Engineer: The target is UPF0102 protein A2907_02815 from the Parcubacteria group, possibly a single domain of it: MDNITTGKYGENLATEFLMKKGYRILERNFKKPWGELDIIAEHGSDIIFIEVKTQNKDNRFFIKPEENITPFKKKQLIKSAGGYLAFKRRLDNKWRIDVIAVELSVGGISDIRHIENAVTE

The starting binder is a nanobody, numbered sequentially along its chain: QVQLQESGGGLVQAGGSLRLSCAASGSISSILLMGWYRQAPGKEREFVAAILDGAFTIYADSVKGRFTISRDNAKNTVYLQMNSLKPEDTAVYYCAVLLINNPGASYWGQGTQVTVSS

The two are predicted to dock like this:
Amino acid sequence: MDNITTGKYGENLATEFLMKKGYRILERNFKKPWGELDIIAEHGSDIIFIEVKTQNKDNRFFIKPEENITPFKKKQLIKSAGGYLAFKRRLDNKWRIDVIAVELSVGGISDIRHIENAVTE
Amino acid sequence: QVQLQESGGGLVQAGGSLRLSCAASGSISSILLMGWYRQAPGKEREFVAAILDGAFTIYADSVKGRFTISRDNAKNTVYLQMNSLKPEDTAVYYCAVLLINNPGASYWGQGTQVTVSS
């Protein structure tokens, strides 16, 4: 599975995982000139921005997906989240940025981890 | 708590200009976003413009090309230059600030009236 197909498959898995945890999915693949967000969800009155990191565990150069978030990417995620809240008039909602790490292997899903509040300044 | 002080509103004829200011003070840690919203009588509050990370700007379609948002980070102050004003720009304009350290840290000013006569 190539990187693009792996990422899309991982995002679908993360979406299903979130829905089973009682999250309501507001948007997927939100893109504007000022930012991008993989999954935007609501849980209670909170707005949750989810970055999905997927990797094949069988890849020779495997690095845990959550460890592959650079300081630059963190700043981009925070900027994108702020922009979304302003653009959608949701500034009064509590919000956070989570990471869902999806690890795949030869038989399918190896692991799914949900790291709440994983991206802060 | 964060306090927001707006100024610069007033009465202006259509085609005119106004510059709004909003200074943030108090327990400010890190400001993610400063922006402007407006509310006309009988309508819901709507987004006007925001500036993120001191540099990136977002505008509502209705004000693009006419309004310019800018920020003085040293003073924690945001400005809205409003040119080519139209009667439909008449509203109470609110300053808003969002802090990086969530949850729930958005702050709003008391608002300043902008009235554009035809």

Analyst: Every structure and binding outcome here is predicted by computation, not measured.

Engineer: The first mutant is p.Ile100Ser + p.Asn102Pro + p.Ser106Ala, in the binder's CDR3. Ile100 rests against target Glu121, Asn102 has no lasting contact, and Ser106 hydrogen-bonds to target Leu91 and Asp92. Would this be a gain or a loss for predicted binding?

Analyst: A predicted gain, so it carries forward. Ala106 pairs backbones with target Leu91, and binder Gly104 gains a backbone hydrogen bond to target Trp95. Ser100 and Pro102 contribute little direct contact, so the loop may simply sit better.

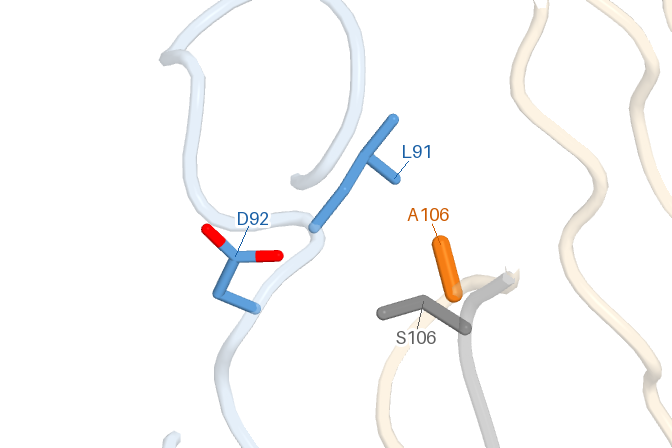
p.Ser106Ala beside target Leu91 and Asp92, with the old side chain gray, the new one orange and target residues blue. Each close-up shows one of several predicted models, with close polar atoms joined by dashes; the text follows the consensus of the predictions, so the two can differ.

Engineer: Suppose p.Ser100Thr + p.Pro103Gly were present. Ser100 grazes target Ile78 and Trp95, and Pro103 lies against Trp95. Would the binder be poorer?

Analyst: No, it is predicted to be about as good, and the best design so far stays. Thr100 reaches target Glu121, and Gly103 pairs backbones with Trp95, without a net benefit.

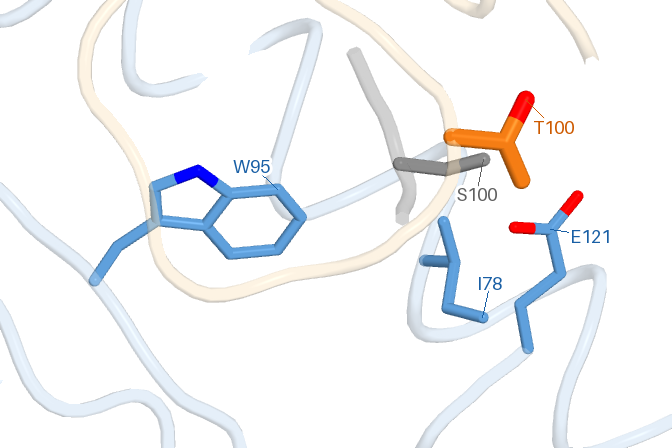
p.Ser100Thr with target Ile78, Trp95 and Glu121.

Engineer: In CDR1, Leu32 nestles against target Ile78, Gly82 and Trp95, while Leu33 brushes Gly82 and Ala86. In CDR2, Phe56 contacts target Pro33, Trp34 and Lys79. Does p.Leu32Trp + p.Leu33Phe + p.Phe56Met damage the interface?

Analyst: Yes, predicted binding suffers badly, and the mutant is dropped. No reliable complex emerges, so I can only infer that the larger rings crowd the target helix around Gly82.

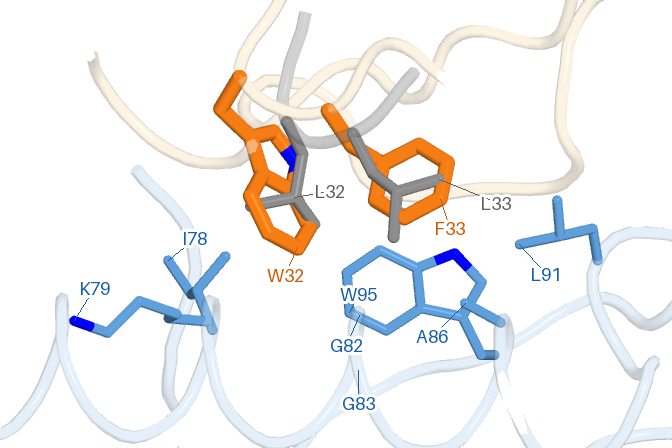
p.Leu32Trp + p.Leu33Phe near target Ile78, Gly82, Ala86 and Trp95.

Engineer: Rank p.Phe56Thr + p.Leu98Val + p.Ala105Gln against the best design so far. Phe56 has those same contacts; in CDR3, Leu98 touches target Leu91 and Trp95, and Ala105 touches Asp92.

Analyst: They look equivalent in the predictions, so nothing is kept. Thr56 hydrogen-bonds to target Lys79, and Gln105 stretches along Asp92, Asn93 and Lys94. The shorter Val98 loses target Leu91, perhaps offsetting those additions.

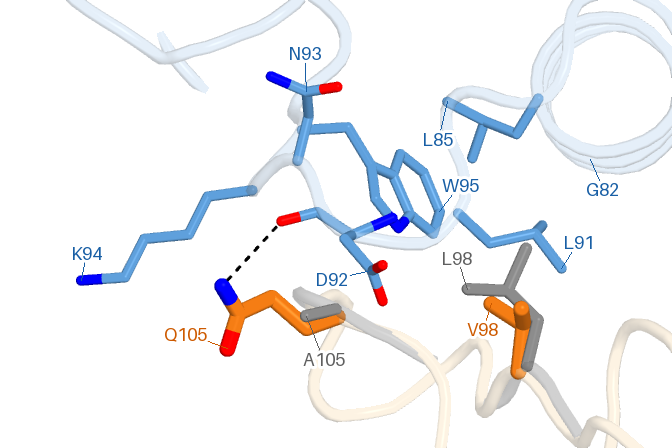
p.Ala105Gln + p.Leu98Val with target Leu91, Asp92, Lys94 and Trp95.

Engineer: Would p.Leu33Ile + p.Ile58Lys be a gain or a loss? Leu33 skims target Gly82 and Ala86, and Ile58 in CDR2 sits against Trp34, Gly83 and Phe87.

Analyst: A large predicted loss, so it is set aside. Ile33 sits closer to the helix, but Lys58 retains only target Phe87, and binder Phe47 loses target Ala86. A charge probably suits this hydrophobic patch poorly, though either mutation could contribute.

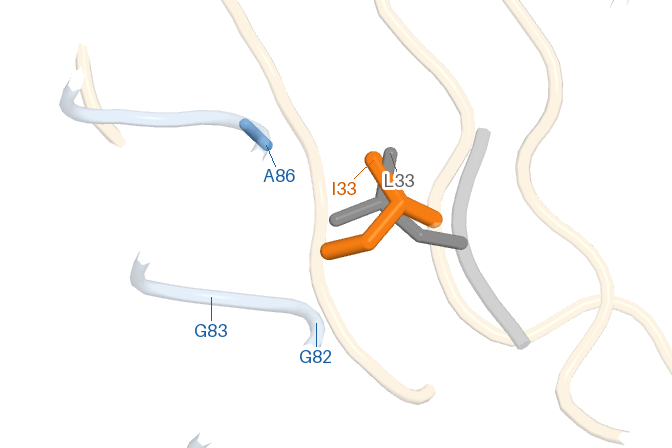
p.Leu33Ile beside target Gly82, Gly83 and Ala86.

Engineer: Suppose we have p.Ala96Trp + p.Pro103Tyr + p.Ala106Ile in CDR3. Ala96 just reaches target Leu91, Pro103 leans on Trp95, and Ala106 pairs backbones with Leu91. Is the binder poorer?

Analyst: Yes, far poorer in the prediction, and we leave it. Trp96 meets target Ala86 and Leu91, but Ile106 loses the backbone bond and Tyr103 hardly reaches Trp95. The added bulk may push the loop out of place.

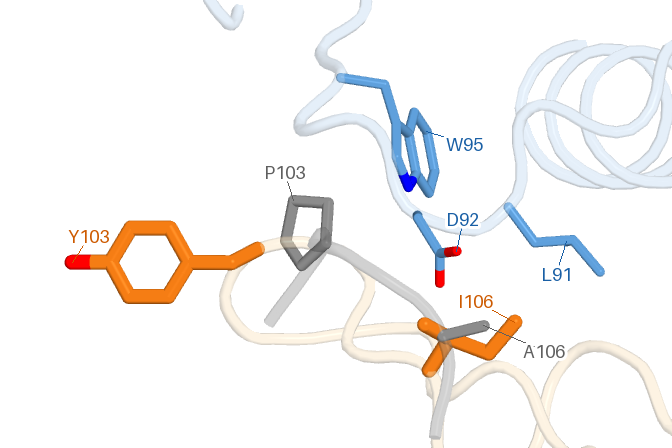
p.Pro103Tyr + p.Ala106Ile with target Leu91, Asp92 and Trp95.

Engineer: Can you tell whether p.Leu32Trp + p.Ala50Ile harms the interface? Leu32 lies among target Ile78, Gly82 and Trp95, and Ala50 in CDR2 lightly touches Ala86.

Analyst: It does: predicted binding falls steeply, so it is discarded. Trp32 keeps the leucine's partners and Ile50 presses on target Ala86. The contacts don't explain the drop, though crowding against the helix is plausible.

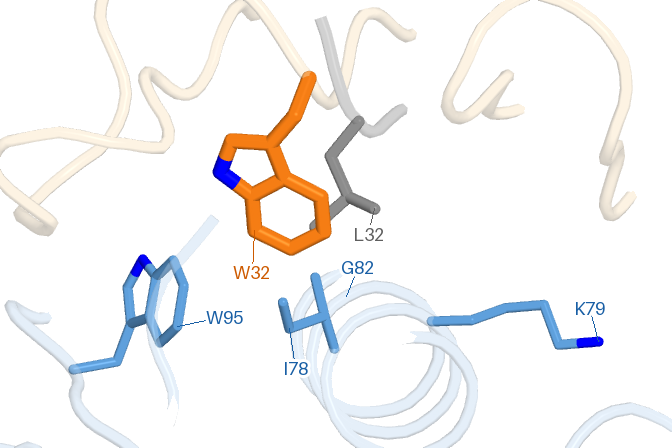
p.Leu32Trp with target Ile78, Lys79, Gly82 and Trp95.

Engineer: Which is predicted to bind more strongly, p.Leu33Ser + p.Ala96Gly + p.Pro103Ser or the best design so far? Leu33 grazes target Gly82 and Ala86, Ala96 grazes Leu91, and Pro103 rests on Trp95.

Analyst: The best design so far, by a wide predicted margin, so it stays. The mutant has no dependable docked position. Removing hydrophobic bulk and adding flexibility may weaken the support for the binder's loops.

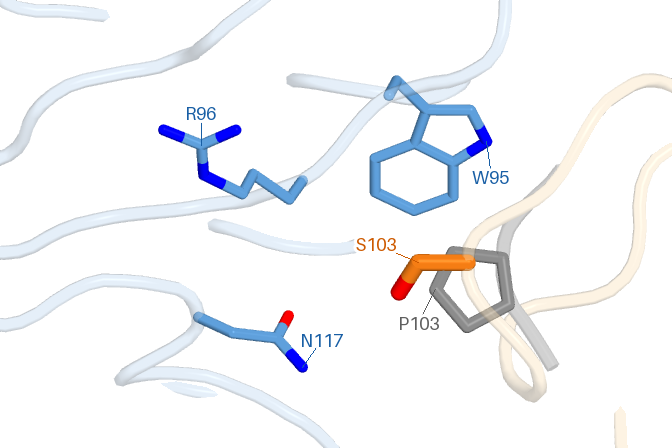
p.Pro103Ser near target Trp95, Arg96 and Asn117.

Engineer: Is p.Pro103Gly + p.Ala105Thr a gain or a loss? Pro103 contacts target Trp95, and Ala105 contacts Asp92.

Analyst: A predicted gain, and both mutations are kept. Gly103 pairs backbones with target Trp95; unlike proline, glycine has an amide hydrogen to donate. Thr105 spreads across target Asp92, Asn93 and Lys94. Gly103 appeared earlier without a net gain, so the threonine or the combination may matter.

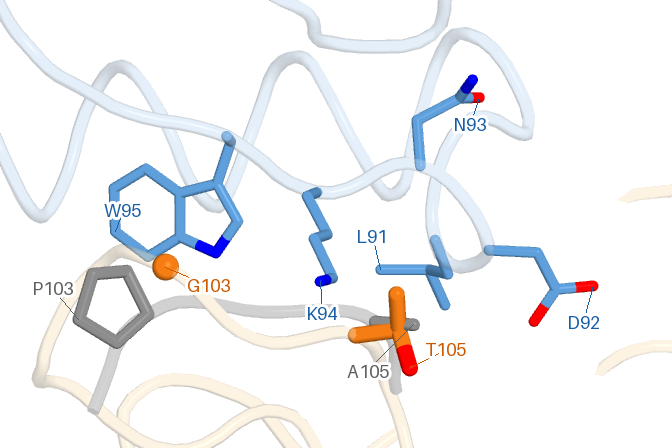
p.Ala105Thr + p.Pro103Gly along target Asp92, Asn93, Lys94 and Trp95.

Engineer: Suppose p.Leu32Lys + p.Pro102Ile + p.Gly103Phe were added. Leu32 contacts target Ile78, Gly82 and Trp95, Pro102 now lies against Trp95 and Thr120, and Gly103 has its backbone bond. Would predicted binding be poorer?

Analyst: Yes, it is expected to be much poorer, so these are dropped. No convincing complex forms. Burying a lysine in a hydrophobic patch is probably costly, but this mutant can't separate that from the CDR3 mutations.

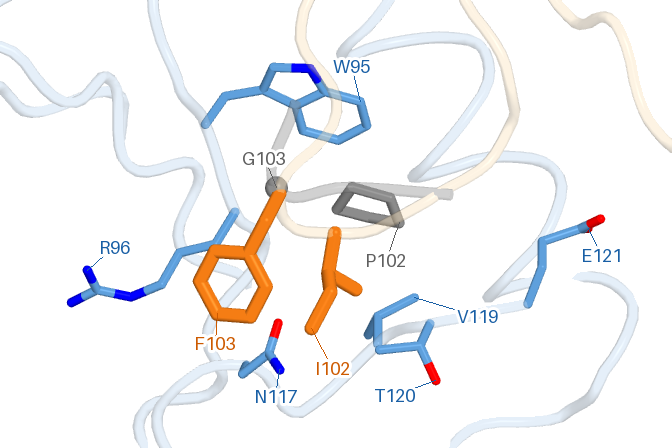
p.Pro102Ile + p.Gly103Phe near target Trp95, Arg96, Asn117 and Thr120.

Engineer: Does p.Pro102Ile + p.Gly103Phe alone, replacing the same contacts with target Trp95 and Thr120, damage the interface?

Analyst: Yes, predicted binding again suffers heavily, and the pair is dropped. A complex does form, suggesting Lys32 added harm of its own. Phe103 keeps the backbone bond and reaches target Arg96 and Asn117, but Ile102 loses Trp95. The proline's rigid ring may be what shapes this loop.

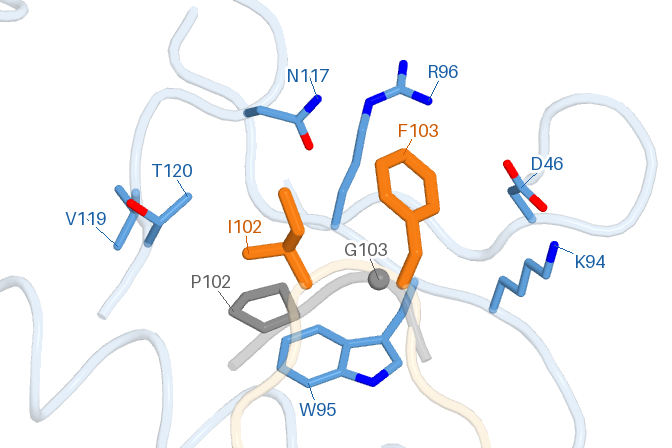
p.Pro102Ile + p.Gly103Phe with target Lys94, Trp95, Arg96, Asn117 and Thr120.

Engineer: How does p.Gly54Glu + p.Phe56Thr + p.Gly104Thr rank? Gly54 in CDR2 has no steady partner, Phe56 touches target Pro33 and Trp34, and Gly104 skims Asn93, Lys94 and Trp95.

Analyst: The mutant is predicted to bind more strongly and becomes the best design so far. Thr56 keeps target Trp34 and hydrogen-bonds to Lys79, although binder Asp53 loses a salt bridge to target Lys75. Glu54 finds no partner and Thr104 only skims the surface. Thr56 made that bond before without a net gain, so the credit is uncertain.

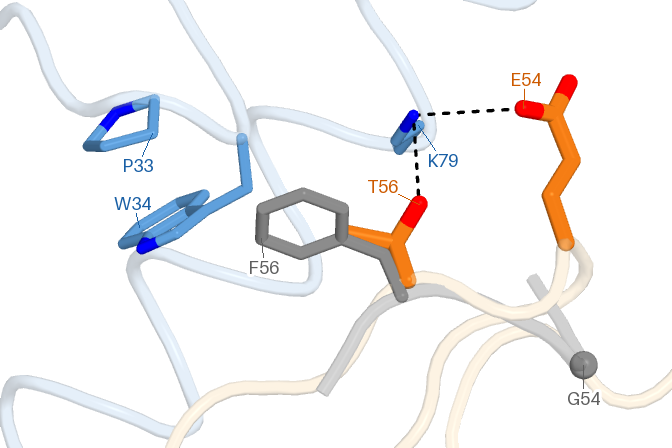
p.Phe56Thr + p.Gly54Glu near target Pro33, Trp34 and Lys79.

Engineer: Would p.Ala55Val + p.Ser100Val + p.Gly103Asn be a gain or a loss? Ala55 in CDR2 has no regular contact, Ser100 now hydrogen-bonds to target Glu121, and Gly103 pairs with Trp95.

Analyst: Neither, by prediction, so nothing changes. Val55 stays clear of the target, and Val100 touches Glu121 without the hydrogen bond. Asn103 keeps the backbone pairing and adds a hydrogen bond to target Asn117, which may compensate.

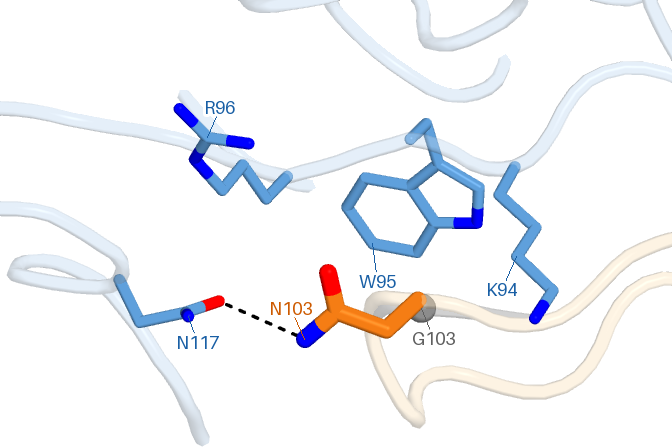
p.Gly103Asn with target Lys94, Trp95, Arg96 and Asn117.

Engineer: Suppose the binder carried p.Leu32Phe + p.Thr104Ile. Leu32 sits against target Ile78, Gly82 and Trp95, and Thr104 brushes Asn93, Lys94 and Trp95. Would it be poorer?

Analyst: Yes, the predicted loss is large, and it isn't kept. Phe32 has the same partners, while Ile104 only grazes target Trp95, so contacts say little. Every mutant replacing Leu32 so far does badly, hinting at a leucine-shaped space, but each carries other mutations.

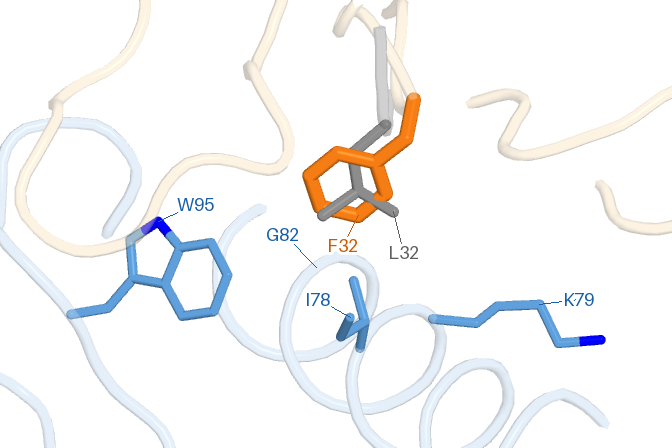
p.Leu32Phe with target Ile78, Lys79, Gly82 and Trp95.

Engineer: Does p.Ser100Gly + p.Gly103Phe + p.Ala106Gly hurt the interface? Ser100 bonds to target Glu121, while Gly103 and Ala106 pair backbones with Trp95 and Leu91.

Analyst: No, predicted binding holds, though the best design so far stays. Gly100 loses its hydrogen bond, but both backbone pairings survive, and Phe103 lies against target Arg96 and Asn117. Since phenylalanine is tolerated here, Ile102 becomes the likelier cause of the earlier loss, although the surrounding mutations differ.

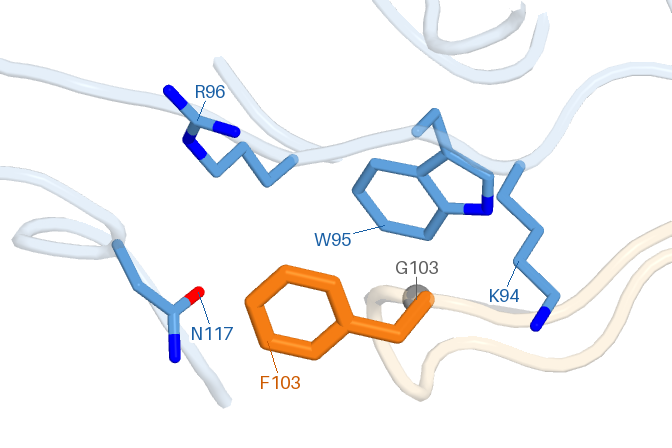
p.Gly103Phe with target Lys94, Trp95, Arg96 and Asn117.

Engineer: Rank p.Leu52Val + p.Ile58Leu + p.Gly103Pro against the best design so far. Leu52 in CDR2 covers target Lys79, Gly82 and Gly83, Ile58 touches Trp34, Gly83 and Phe87, and Gly103 pairs with Trp95.

Analyst: The best design so far is predicted to bind more strongly, and it stays. Val52 loses both target glycines and Leu58 loses Phe87. Pro103 gives up the backbone bond to target Trp95, though binder Thr104 makes one instead. Thinner coverage of the helix may contribute.

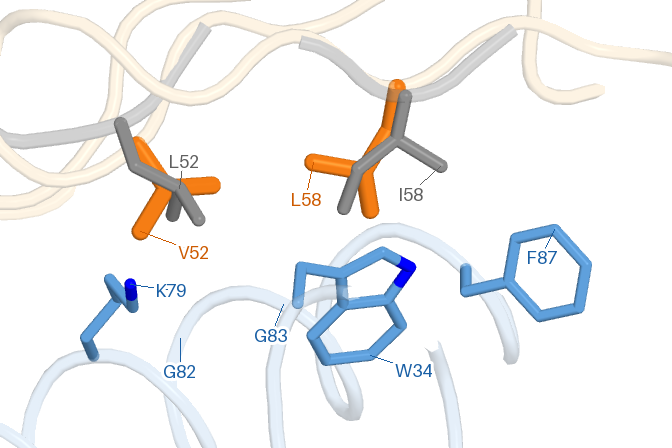
p.Ile58Leu + p.Leu52Val with target Trp34, Lys79, Gly82, Gly83 and Phe87.

Engineer: Is p.Ser30Arg + p.Thr56Ile + p.Pro102Ile a gain or a loss? Ser30 in CDR1 hydrogen-bonds to target Glu121, Thr56 bonds to Lys79, and Pro102 contacts Trp95, Arg96 and Thr120.

Analyst: A large predicted loss, so it is dropped. Arg30 forms a salt bridge with target Glu121, but Ile56 cannot make the threonine's hydrogen bond, and Ile102 retains only Thr120. That again suggests the proline matters, without isolating it.

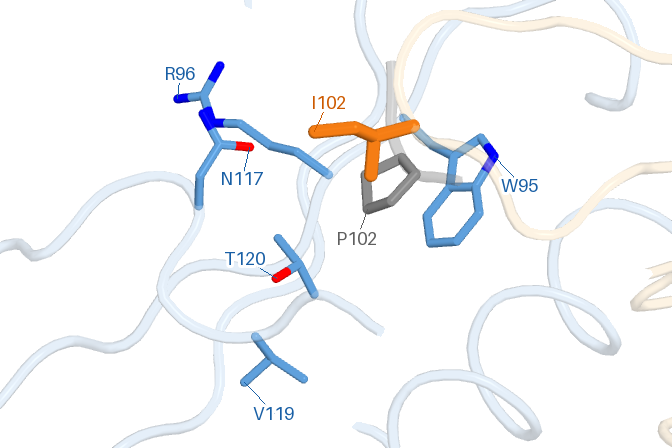
p.Pro102Ile with target Trp95, Arg96, Val119 and Thr120.

Engineer: Which design is best overall?

Analyst: The one carrying p.Gly54Glu + p.Phe56Thr + p.Ile100Ser + p.Asn102Pro + p.Pro103Gly + p.Gly104Thr + p.Ala105Thr + p.Ser106Ala. It is predicted to bind far better than the start, with a confidently modelled interface: QVQLQESGGGLVQAGGSLRLSCAASGSISSILLMGWYRQAPGKEREFVAAILDEATTIYADSVKGRFTISRDNAKNTVYLQMNSLKPEDTAVYYCAVLLSNPGTTAYWGQGTQVTVSS

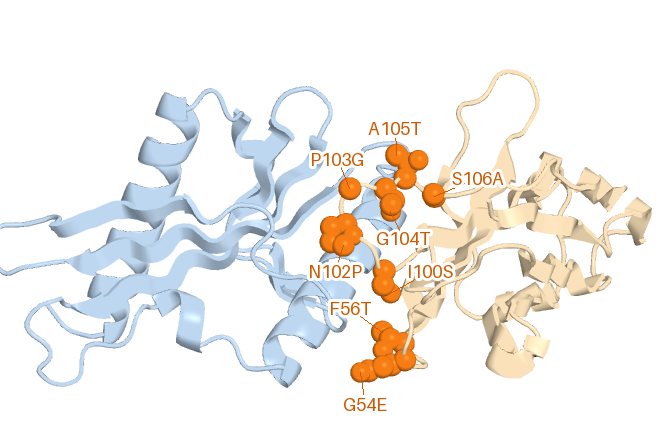
The final complex, with the target pale blue, the binder pale orange and side chains that differ from the start as orange spheres.

Engineer: What does this target want from a binder?

Analyst: The predictions favor aliphatic side chains against its helix from Ile78 to Phe87, supplied by binder Leu32, Leu33, Leu52 and Ile58. At the edge, binder Thr56 offers a hydroxyl to target Lys79. Framework residues Tyr37, Phe47 and Trp108 cover target Ala86, Phe87 and Leu91, while binder Glu44 forms a salt bridge with target Arg89.

They also favor a CDR3 that pairs backbones with target Leu91 and Trp95. In the binder, that means a small residue at 106, proline at 102, threonine at 105 and a free backbone amide at 103, where glycine, asparagine and phenylalanine can all fit. Position 100 is forgiving.

Because the mutations come in groups, the cautions are inferences: avoid aromatics at binder position 32, lysine at 32 or 58, extra bulk at 50, 96 or 106, and trading Pro102 for isoleucine.